# Substitutions in a minibinder against GrpE

Target, protein GrpE from a Marinimicrobia bacterium: MSKKNNSKKKKTNTAIVKELKQELESFKNKNISLLAEFDNYKKRTSKQIDNIRKYEGENAFKSILKILDDIERVINTKNNNIDSMINGIELIKTKFVNILKDLGVENFDSLNEKFNPDFHEAIMTKKSKKKSGIVLEEYEKGYTLHDKVLRHSKVIVGE

Starting binder: SNLSPGERERQRGQYFVRAADYLDRAKEVLSKFRDEVKAEAFQRANGLPGPGVRSLAQVEKDLKATLREVKDLARQAADQIRKA

Predicted starting complex, target first:
Amino acid sequence: MSKKNNSKKKKTNTAIVKELKQELESFKNKNISLLAEFDNYKKRTSKQIDNIRKYEGENAFKSILKILDDIERVINTKNNNIDSMINGIELIKTKFVNILKDLGVENFDSLNEKFNPDFHEAIMTKKSKKKSGIVLEEYEKGYTLHDKVLRHSKVIVGE
Amino acid sequence: SNLSPGERERQRGQYFVRAADYLDRAKEVLSKFRDEVKAEAFQRANGLPGPGVRSLAQVEKDLKATLREVKDLARQAADQIRKA
């Protein structure tokens, strides 16, 4: 039986095409606006990242400049006693180690560890029945950068 | 030249590690001199000839040379931070 058309008037083909064209134009304008918004977001985010990196670099650089100033004072200071000079160098070393740690660089201790070529470079061996394959001496300190070996320690190993 | 960010980070880390080595050397220079001075004073107090002590001028020269290396390496590492 006939069924609808008691409700609402049916749209003509011309009215439907006009409505679809209007919707297409609206979507095109939305797409242009969204692309512009996304581009602005990318620019703002990239600039914020650059500013953060610049600020972090400035802090590290300023800390290094302070250490260079401390070194100049030790170089140019007319003599205090020897212990005072040793303490001054130890303070500079502590500040330097703290900057290294903030940059992800840490020393590892090799003494009395089992020799491991991933961390140690053996430069010499010494006879030792009790410590065969054990690091007996550390000639040069080893370091990691973000838990990856930056420099192997140079060691003397028992044989 | 065209190092990646990770390669730049490793290179500056190597500069810092070398600088730390020179700081250890500077401490060793002073510690050795202190030990020489103490040994000389002890032996003289006991009427013995001392073992000899390097001149203060030579120790200062060695110390300044060592600390200059630290400064140069730290500056090179700082330059890598600024370029990143």
């Amino acid at each position: 039986m006939s069924k609808k058309n008691n409700s609402k008037k049916k749209k003509t083909n011309t009215a439907i095409v006009k409505e679809l064209k209007q919707e297409l134009e609206s979507f095109k304008n939305k797409n242009i606006s969204l692309l512009a918004e996304f581009d602005n977001y990318k620019k703002r985010t990239s600039k914020q990242i650059d500013n953060i990196r610049k600020y972090e670099g400035e802090n590290a650089f300023k800390s290094i400049l302070k250490i260079l100033d401390d070194i100049e004072r030790v170089i140019n200071t007319k003599n205090n006693n020897i212990d005072s000079m040793i303490n001054g160098i130890e303070l500079i070393k502590t500040k330097f180690v703290n900057i290294l740690k903030d940059l992800g660089v840490e020393n590892f201790d090799s003494l009395n560890e089992k020799f491991n070529p991933d961390f140690h470079e053996a430069i010499m061996t010494k006879k030792s029945k009790k410590k065969s394959g054990i690091v007996l001496e550390e000639y040069e300190k080893g370091y990691t950068l973000h838990d990856k070996v930056l420099r192997h320690s140079k060691v003397i190993v028992g044989e | 030249s065209n190092l990646s960010p990770g390669e730049r980070e490793r290179q500056r880390g190597q500069y810092f590690v070398r600088a730390a080595d020179y700081l250890d050397r500077a401490k060793e220079v002073l510690s050795k001199f202190r030990d020489e001075v103490k040994a000389e004073a002890f032996q003289r107090a006991n009427g013995l000839p001392g073992p000899g002590v390097r001149s203060l001028a030579q120790v200062e020269k060695d110390l300044k040379a060592t600390l200059r290396e630290v400064k140069d390496l730290a500056r090179q590492a700082a330059d890598q931070i600024r370029k990143a």

All structures and binding effects described here come from computation, not from experiment.

## Step 1: p.Arg82Leu

Arg82, in the binder's second helix, rests against target Phe61. Is p.Arg82Leu predicted to bind better than, worse than or the same as the parent sequence, meaning the best design so far?

Result: About the same. Leucine also meets Phe61, suggesting that this contact needs no charge. The parent sequence stays.

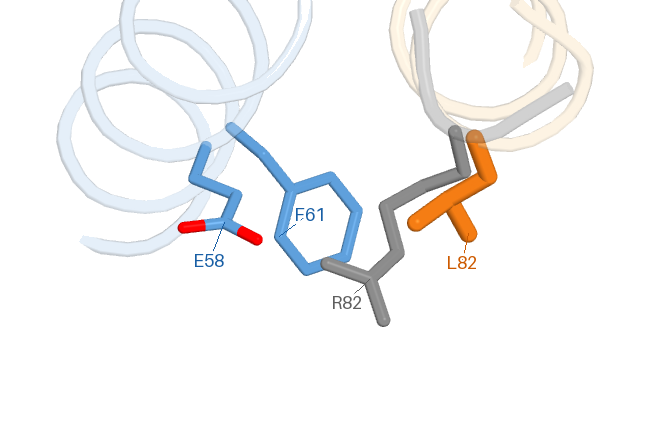
The p.Arg82Leu site near target Glu58 and Phe61, with the old side chain gray, the new one orange and target residues blue. The close-ups each come from a single predicted structure, whose polar contacts are dashed; the text counts only contacts that most of the models share.

## Step 2: p.Phe16Leu

Phe16, in the binder's first helix, packs against target Ile64, Phe96, Leu100 and Leu103. Is p.Phe16Leu a gain-of-affinity substitution?

Result: Yes, predicted affinity improves greatly. Leucine retains only Phe96 and Leu100. The shorter contact list does not explain the gain, though a smaller, nonaromatic side chain may fit this hydrophobic patch more easily. This becomes the parent sequence.

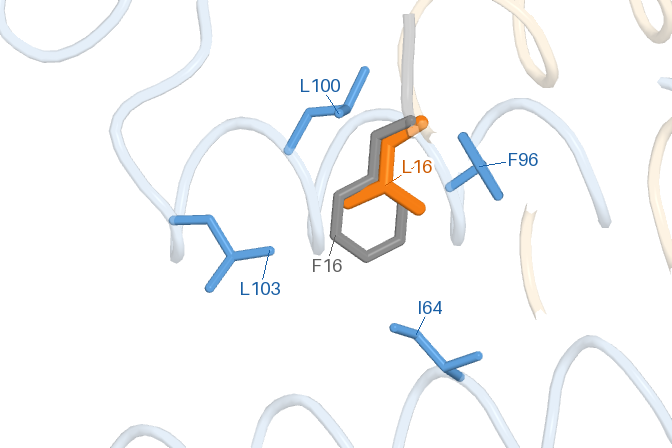
The p.Phe16Leu site with target Ile64, Phe96, Leu100 and Leu103.

## Step 3: p.Leu67Ile

Leu67, in the binder's second helix, touches target Val74 and Ile75. Is the design a worse binder after p.Leu67Ile?

Result: Yes, it is predicted to bind worse. Isoleucine keeps Ile75 and trades Val74 for target Ile71. These similar contacts leave the loss unexplained, and leucine stays.

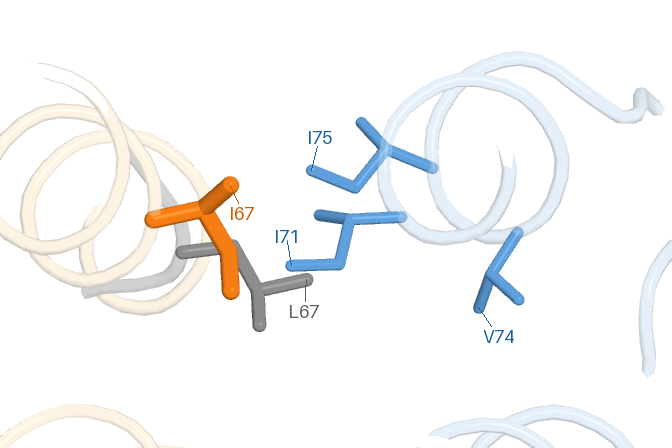
The p.Leu67Ile site with target Ile71, Val74 and Ile75.

## Step 4: p.Glu9Leu

Glu9, early in the binder's first helix, lies against target Leu145 and hydrogen-bonds to target His146. Is p.Glu9Leu deleterious to binding?

Result: Yes, deleterious in the model. Leucine preserves the Leu145 contact, but its side chain cannot hydrogen-bond, which probably accounts for the loss. Glutamate stays.

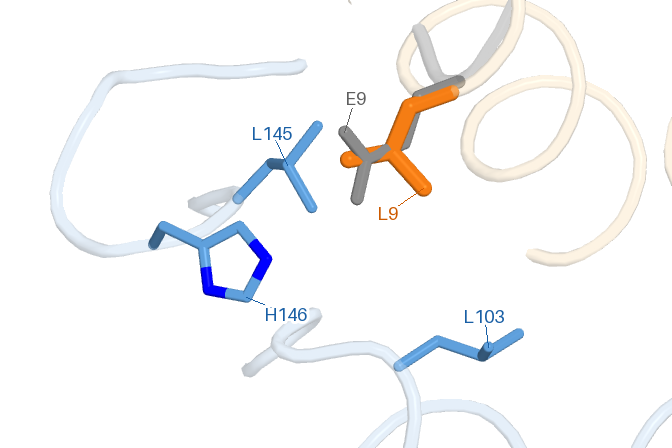
The p.Glu9Leu site with target Leu103, Leu145 and His146.

## Step 5: p.Leu16Pro/p.Leu30Met/p.Arg68Tyr/p.Val70Thr

In the binder's first helix, Leu16 meets target Phe96 and Leu100, while Leu30 meets target Met85, Ile86 and Ile89. In the second, Arg68 grazes target Ile75 and Val70 touches target Ile71. Does this variant hold the target more tightly?

Result: Seemingly not; its predicted grip loosens greatly, and it docks differently. Pro16 brushes target Leu20, Met30 meets target Leu34, and Tyr68 has no stable partner. Thr70 touches target Phe27 and hydrogen-bonds to target Asn31. Proline may disrupt the helix, but no substitution is tested alone. All are discarded.

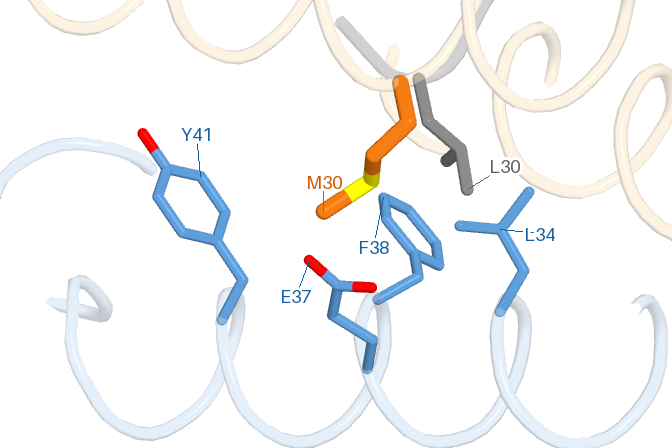
The p.Leu30Met site with target Leu34, Glu37, Phe38 and Tyr41, the old binder overlaid on the new pose.

## Step 6: p.Lys27Leu/p.Leu30Val/p.Leu67His/p.Lys71Gly

Binder Lys27, in the first helix, forms a salt bridge with target Glu90, and Leu30 covers target Met85, Ile86 and Ile89. Binder Leu67 touches target Val74 and Ile75, while Lys71 meets target Leu68 and pairs with Glu72. Is this variant better, worse or the same for binding?

Result: Far worse, by prediction. The pose shifts and both salt bridges disappear. Leu27 touches target Ile89 and Glu90, and Val30 adds target Ile82. His67 lodges among target residues including Phe38, Lys42 and Leu68, while Gly71 makes a backbone hydrogen bond to target Tyr41. Lost charge pairs and a helix weakened by glycine could both contribute. The parent sequence stays.

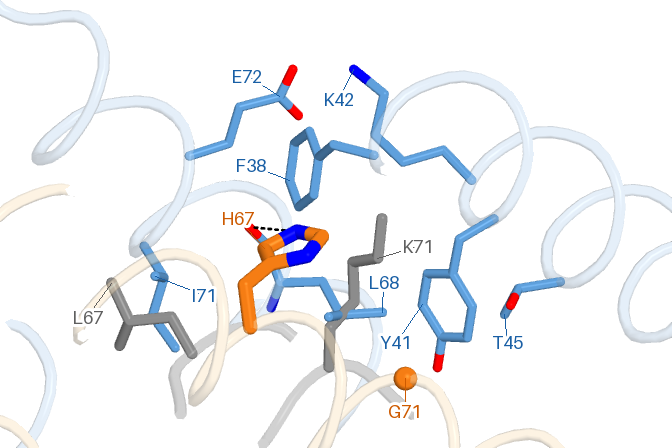
The p.Leu67His/p.Lys71Gly sites with target Phe38, Tyr41, Lys42, Leu68 and neighbors, the old binder overlaid on the new pose.

## Step 7: p.Asn2Gly/p.Lys27Leu/p.Ser31Lys/p.Ala74Leu

Binder Asn2 sits in a loop without a lasting target contact. Lys27 pairs with target Glu90, and Ser31, a turn further on, skims target Ile86. Ala74, in the second helix, only just reaches target Ile64, Leu68 and Phe96. Is this a gain-of-affinity combination?

Result: Yes, predicted affinity improves. Gly2 remains free, and Leu27 lies against target Ile89, Glu90 and Lys93. Lys31 packs against Ile86 and takes over the Glu90 salt bridge, while Leu74 meets target Ile67, Leu68 and Phe96. Adding hydrophobic packing while keeping the charge pair plausibly helps, though credit cannot be divided. All four enter the parent sequence.

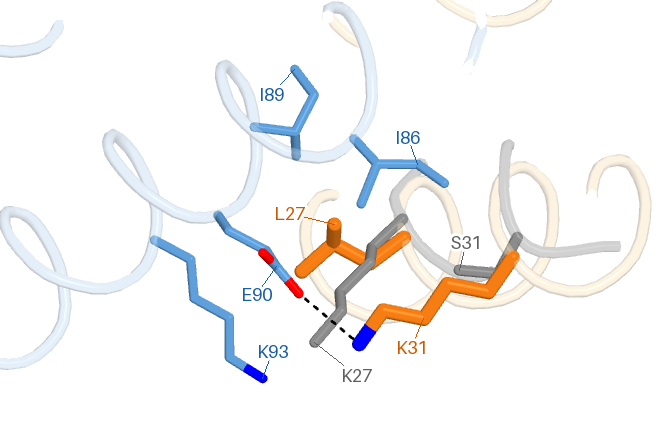
The p.Lys27Leu/p.Ser31Lys sites with target Ile86, Ile89, Glu90 and Lys93.

## Step 8: p.Glu9Asp/p.Arg10Glu/p.Leu30Ile/p.Ala78Asn

Binder Glu9 and Arg10 touch target Leu145 and hydrogen-bond to target His146 and the Val149 backbone, respectively; Arg10 also meets target Leu150. Leu30 covers target Ile82, Met85 and Ile86, and Ala78, in the second helix, touches target Phe61. Is the design a worse binder after these substitutions?

Result: No, it is predicted to bind about the same. Both hydrogen bonds go, but Asp9 pairs with target Arg53 and Glu10 retains Leu150. Ile30 keeps the same partners, and Asn78 adds target Ile64 and a hydrogen bond to the Phe61 backbone. Gains may offset losses. The parent sequence stays.

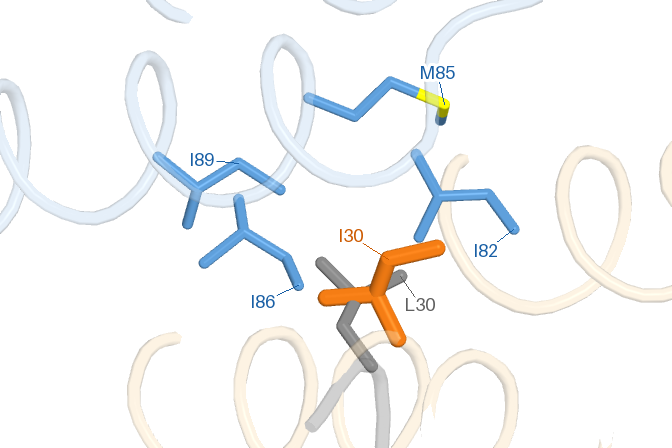
The p.Leu30Ile site with target Ile82, Met85, Ile86 and Ile89.

## Step 9: p.Ala20Ile

Ala20, midway along the binder's first helix, touches target Phe96. Is p.Ala20Ile deleterious to binding?

Result: No; it is predicted to be advantageous. Isoleucine reaches both Phe96 and target Leu100, probably filling hydrophobic space that alanine leaves open. The pose shifts, moving binder Leu23 from target Ile92 and Phe96 to Ile71. This becomes the parent sequence.

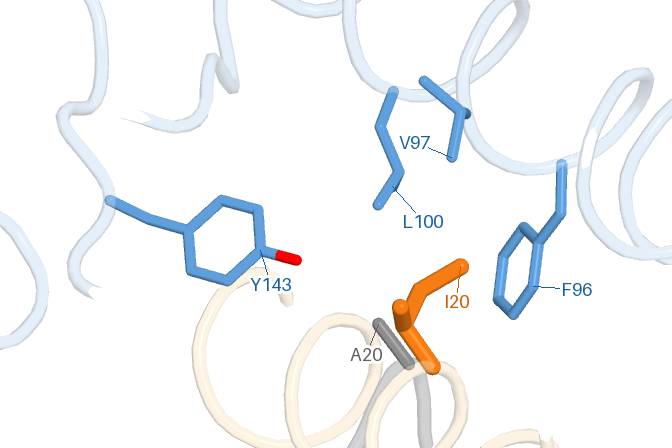
The p.Ala20Ile site with target Phe96, Val97, Leu100 and Tyr143.

## Step 10: p.Leu27Tyr

Binder Leu27 now sits against target Ile86, Ile89 and Glu90. Does the p.Leu27Tyr variant hold the target more tightly?

Result: Seemingly not; its modelled grip is far looser. The binder adopts another pose, with tyrosine against target Lys93 and Phe96. The ring may be too bulky for a site that accommodates leucine or lysine. Leucine stays.

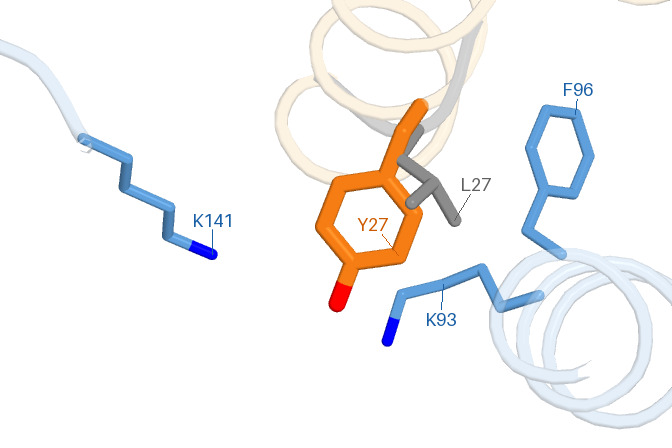
The p.Leu27Tyr site with target Lys93, Phe96 and Lys141, the old binder overlaid on the new pose.

## Step 11: p.Lys71Arg

Lys71, in the binder's second helix, packs against target Ile75 and hydrogen-bonds to the backbone of target Thr77. Is p.Lys71Arg better, worse or the same for binding?

Result: Worse, the model predicts. Arginine keeps Ile75 but loses the hydrogen bond. The charge is unchanged, so its broader tip may simply fit this loop less well. Lysine stays.

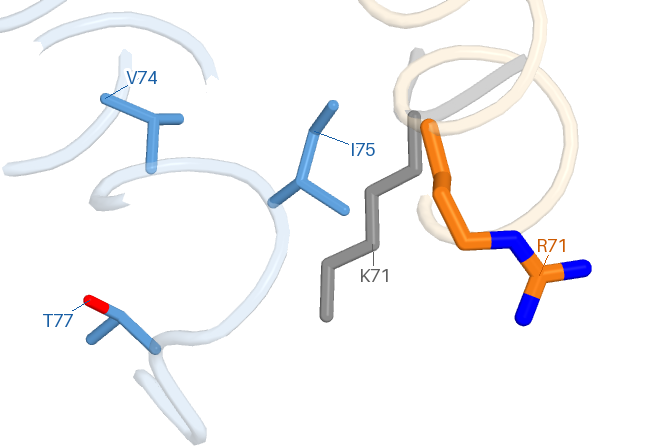
The p.Lys71Arg site with target Val74, Ile75 and Thr77.

## Step 12: p.Leu30Ala/p.Arg34Leu/p.Lys71Arg/p.Ala78Arg

In the binder's first helix, Leu30 touches target Met85 and Ile86, while Arg34 touches target Ile82 and Ile86 and pairs with Asp83. Binder Lys71 engages target Ile75 and Thr77, and Ala78 grazes target Leu68, Ile71 and Glu72. Is this a gain-of-affinity combination?

Result: No, it sharply reduces predicted affinity. In a shifted pose, Ala30 loses Met85 and Leu34 loses the salt bridge. Arg71 moves to Leu68 and pairs with Glu72, while Arg78 meets target Phe61. Since p.Lys71Arg alone costs less, the other substitutions probably add to the damage. None is kept.

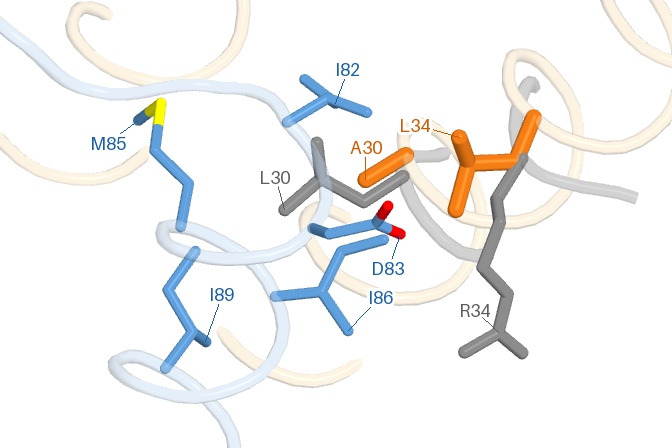
The p.Leu30Ala/p.Arg34Leu sites with target Ile82, Asp83, Met85, Ile86 and Ile89.

## Step 13: p.Leu67Asp

Binder Leu67 now lies against target Asn80 and Met85. Is the design a worse binder after p.Leu67Asp?

Result: No, predicted binding is about the same. Aspartate only brushes target Asn79 and Met85, suggesting that leucine contributes little in this pose. The isoleucine of step 3 faced different neighbors in an earlier parent sequence. Leucine stays.

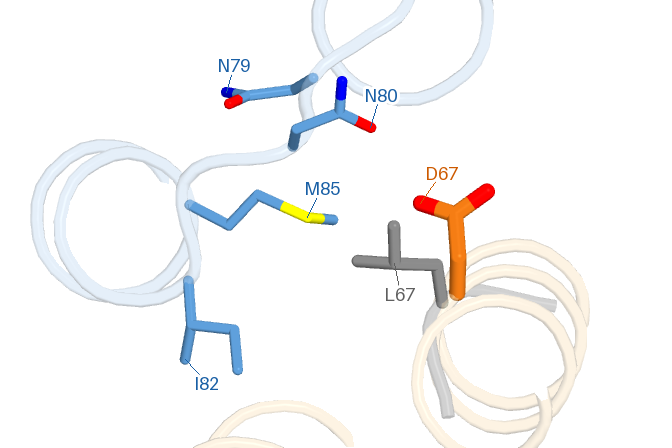
The p.Leu67Asp site with target Asn79, Asn80, Ile82 and Met85.

## Step 14: p.Val70Met

Val70, in the binder's second helix, makes only light contact with target Met85 and Ile89. Is p.Val70Met deleterious to binding?

Result: Yes, deleterious by prediction. Methionine reaches target Ile71 and Phe96, but the pose shifts, and binder Leu23 loses Ile71 while binder Leu63 loses target Ile82. The longer side chain may displace useful packing. Valine stays.

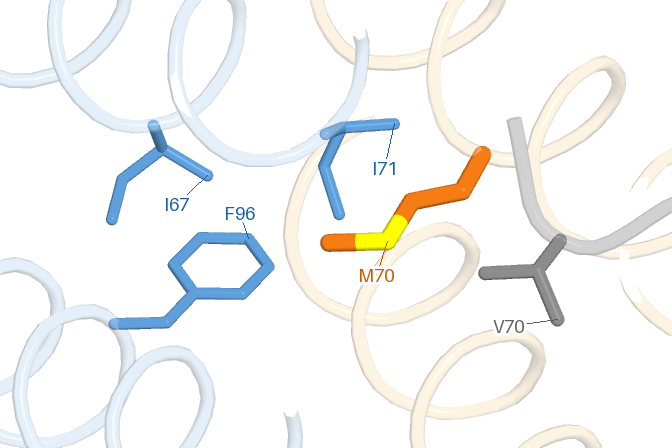
The p.Val70Met site with target Ile67, Ile71 and Phe96, the old binder overlaid on the new pose.

## Step 15: p.Val17Ala

Val17, in the binder's first helix, packs against target Tyr143 and Arg151. Does the p.Val17Ala variant hold the target more tightly?

Result: Seemingly not; its computed grip weakens greatly. The binder docks differently, with alanine touching target Leu150 instead. Valine's methyl branches likely help seat the helix against these strands, and it stays.

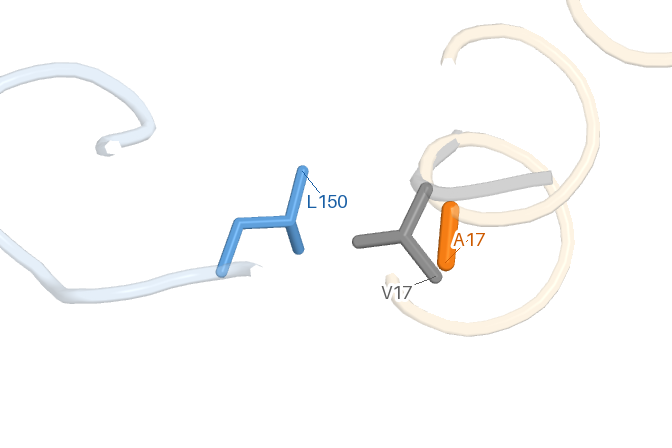
The p.Val17Ala site with target Leu150, the old binder overlaid on the new pose.

## Step 16: p.Ile81Met

Ile81, near the end of the binder's second helix, touches target Phe96. Is p.Ile81Met better, worse or the same for binding?

Result: Worse, in the prediction. Methionine leaves Phe96 for target Ala60, Phe61, Ile64 and Leu103. The pose shifts, and binder Leu23, Leu63 and Leu67 lose contacts, which may outweigh the new packing. Isoleucine stays.

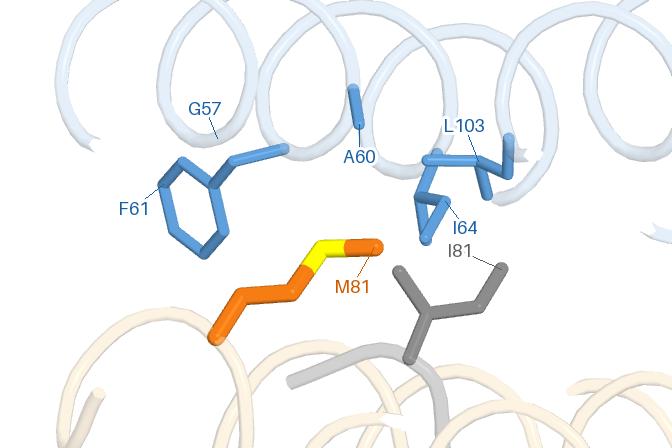
The p.Ile81Met site with target Ala60, Phe61, Ile64 and Leu103, the old binder overlaid on the new pose.

## What GrpE wants from a binder

The best design comes from step 9 and carries p.Asn2Gly/p.Phe16Leu/p.Ala20Ile/p.Lys27Leu/p.Ser31Lys/p.Ala74Leu. It is predicted to bind far better than the start, with a confidently modelled interface.

Final binder: SGLSPGERERQRGQYLVRAIDYLDRALEVLKKFRDEVKAEAFQRANGLPGPGVRSLAQVEKDLKATLREVKDLLRQAADQIRKA

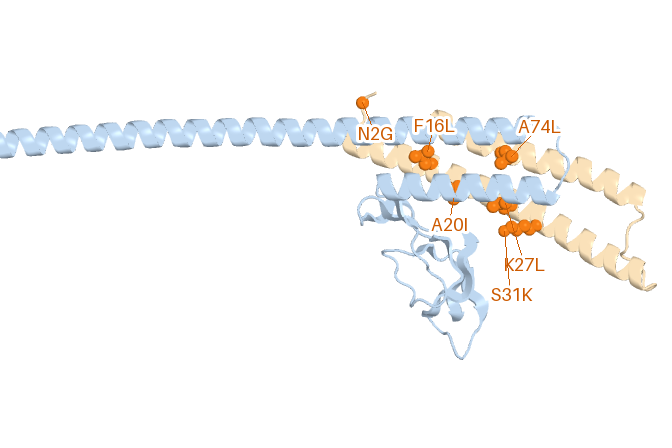
The final complex, with the target pale blue, the binder pale orange and side chains that differ from the start as orange spheres.

The predictions favor medium-sized aliphatic side chains along the binder's first helix. Leu16 and Ile20 cover target Phe96 and Leu100, Val17 sits against target Tyr143 and Arg151, and Leu27 and Leu30 line the target helix around Ile86. From the second helix, Ile81 meets target Phe96, and Leu74, introduced only in combination, meets target Val74, Ile75 and Ile89.

Polar contacts accompany this packing. Single substitutions support binder Glu9 bonding to target His146 and binder Lys71 bonding to the target Thr77 backbone. The model also pairs binder Asp21 with target Arg151, Asp24 with Lys93 and Lys141, Lys31 with Glu90, and Arg34 with Asp83, although these salt bridges are not tested individually.

On the binder, the predictions argue against aromatic rings at 16 and 27, alanine at 17, leucine at 9, arginine at 71, and methionine at 70 or 81. They favor side chains that fit the available space over those that merely touch more of the target.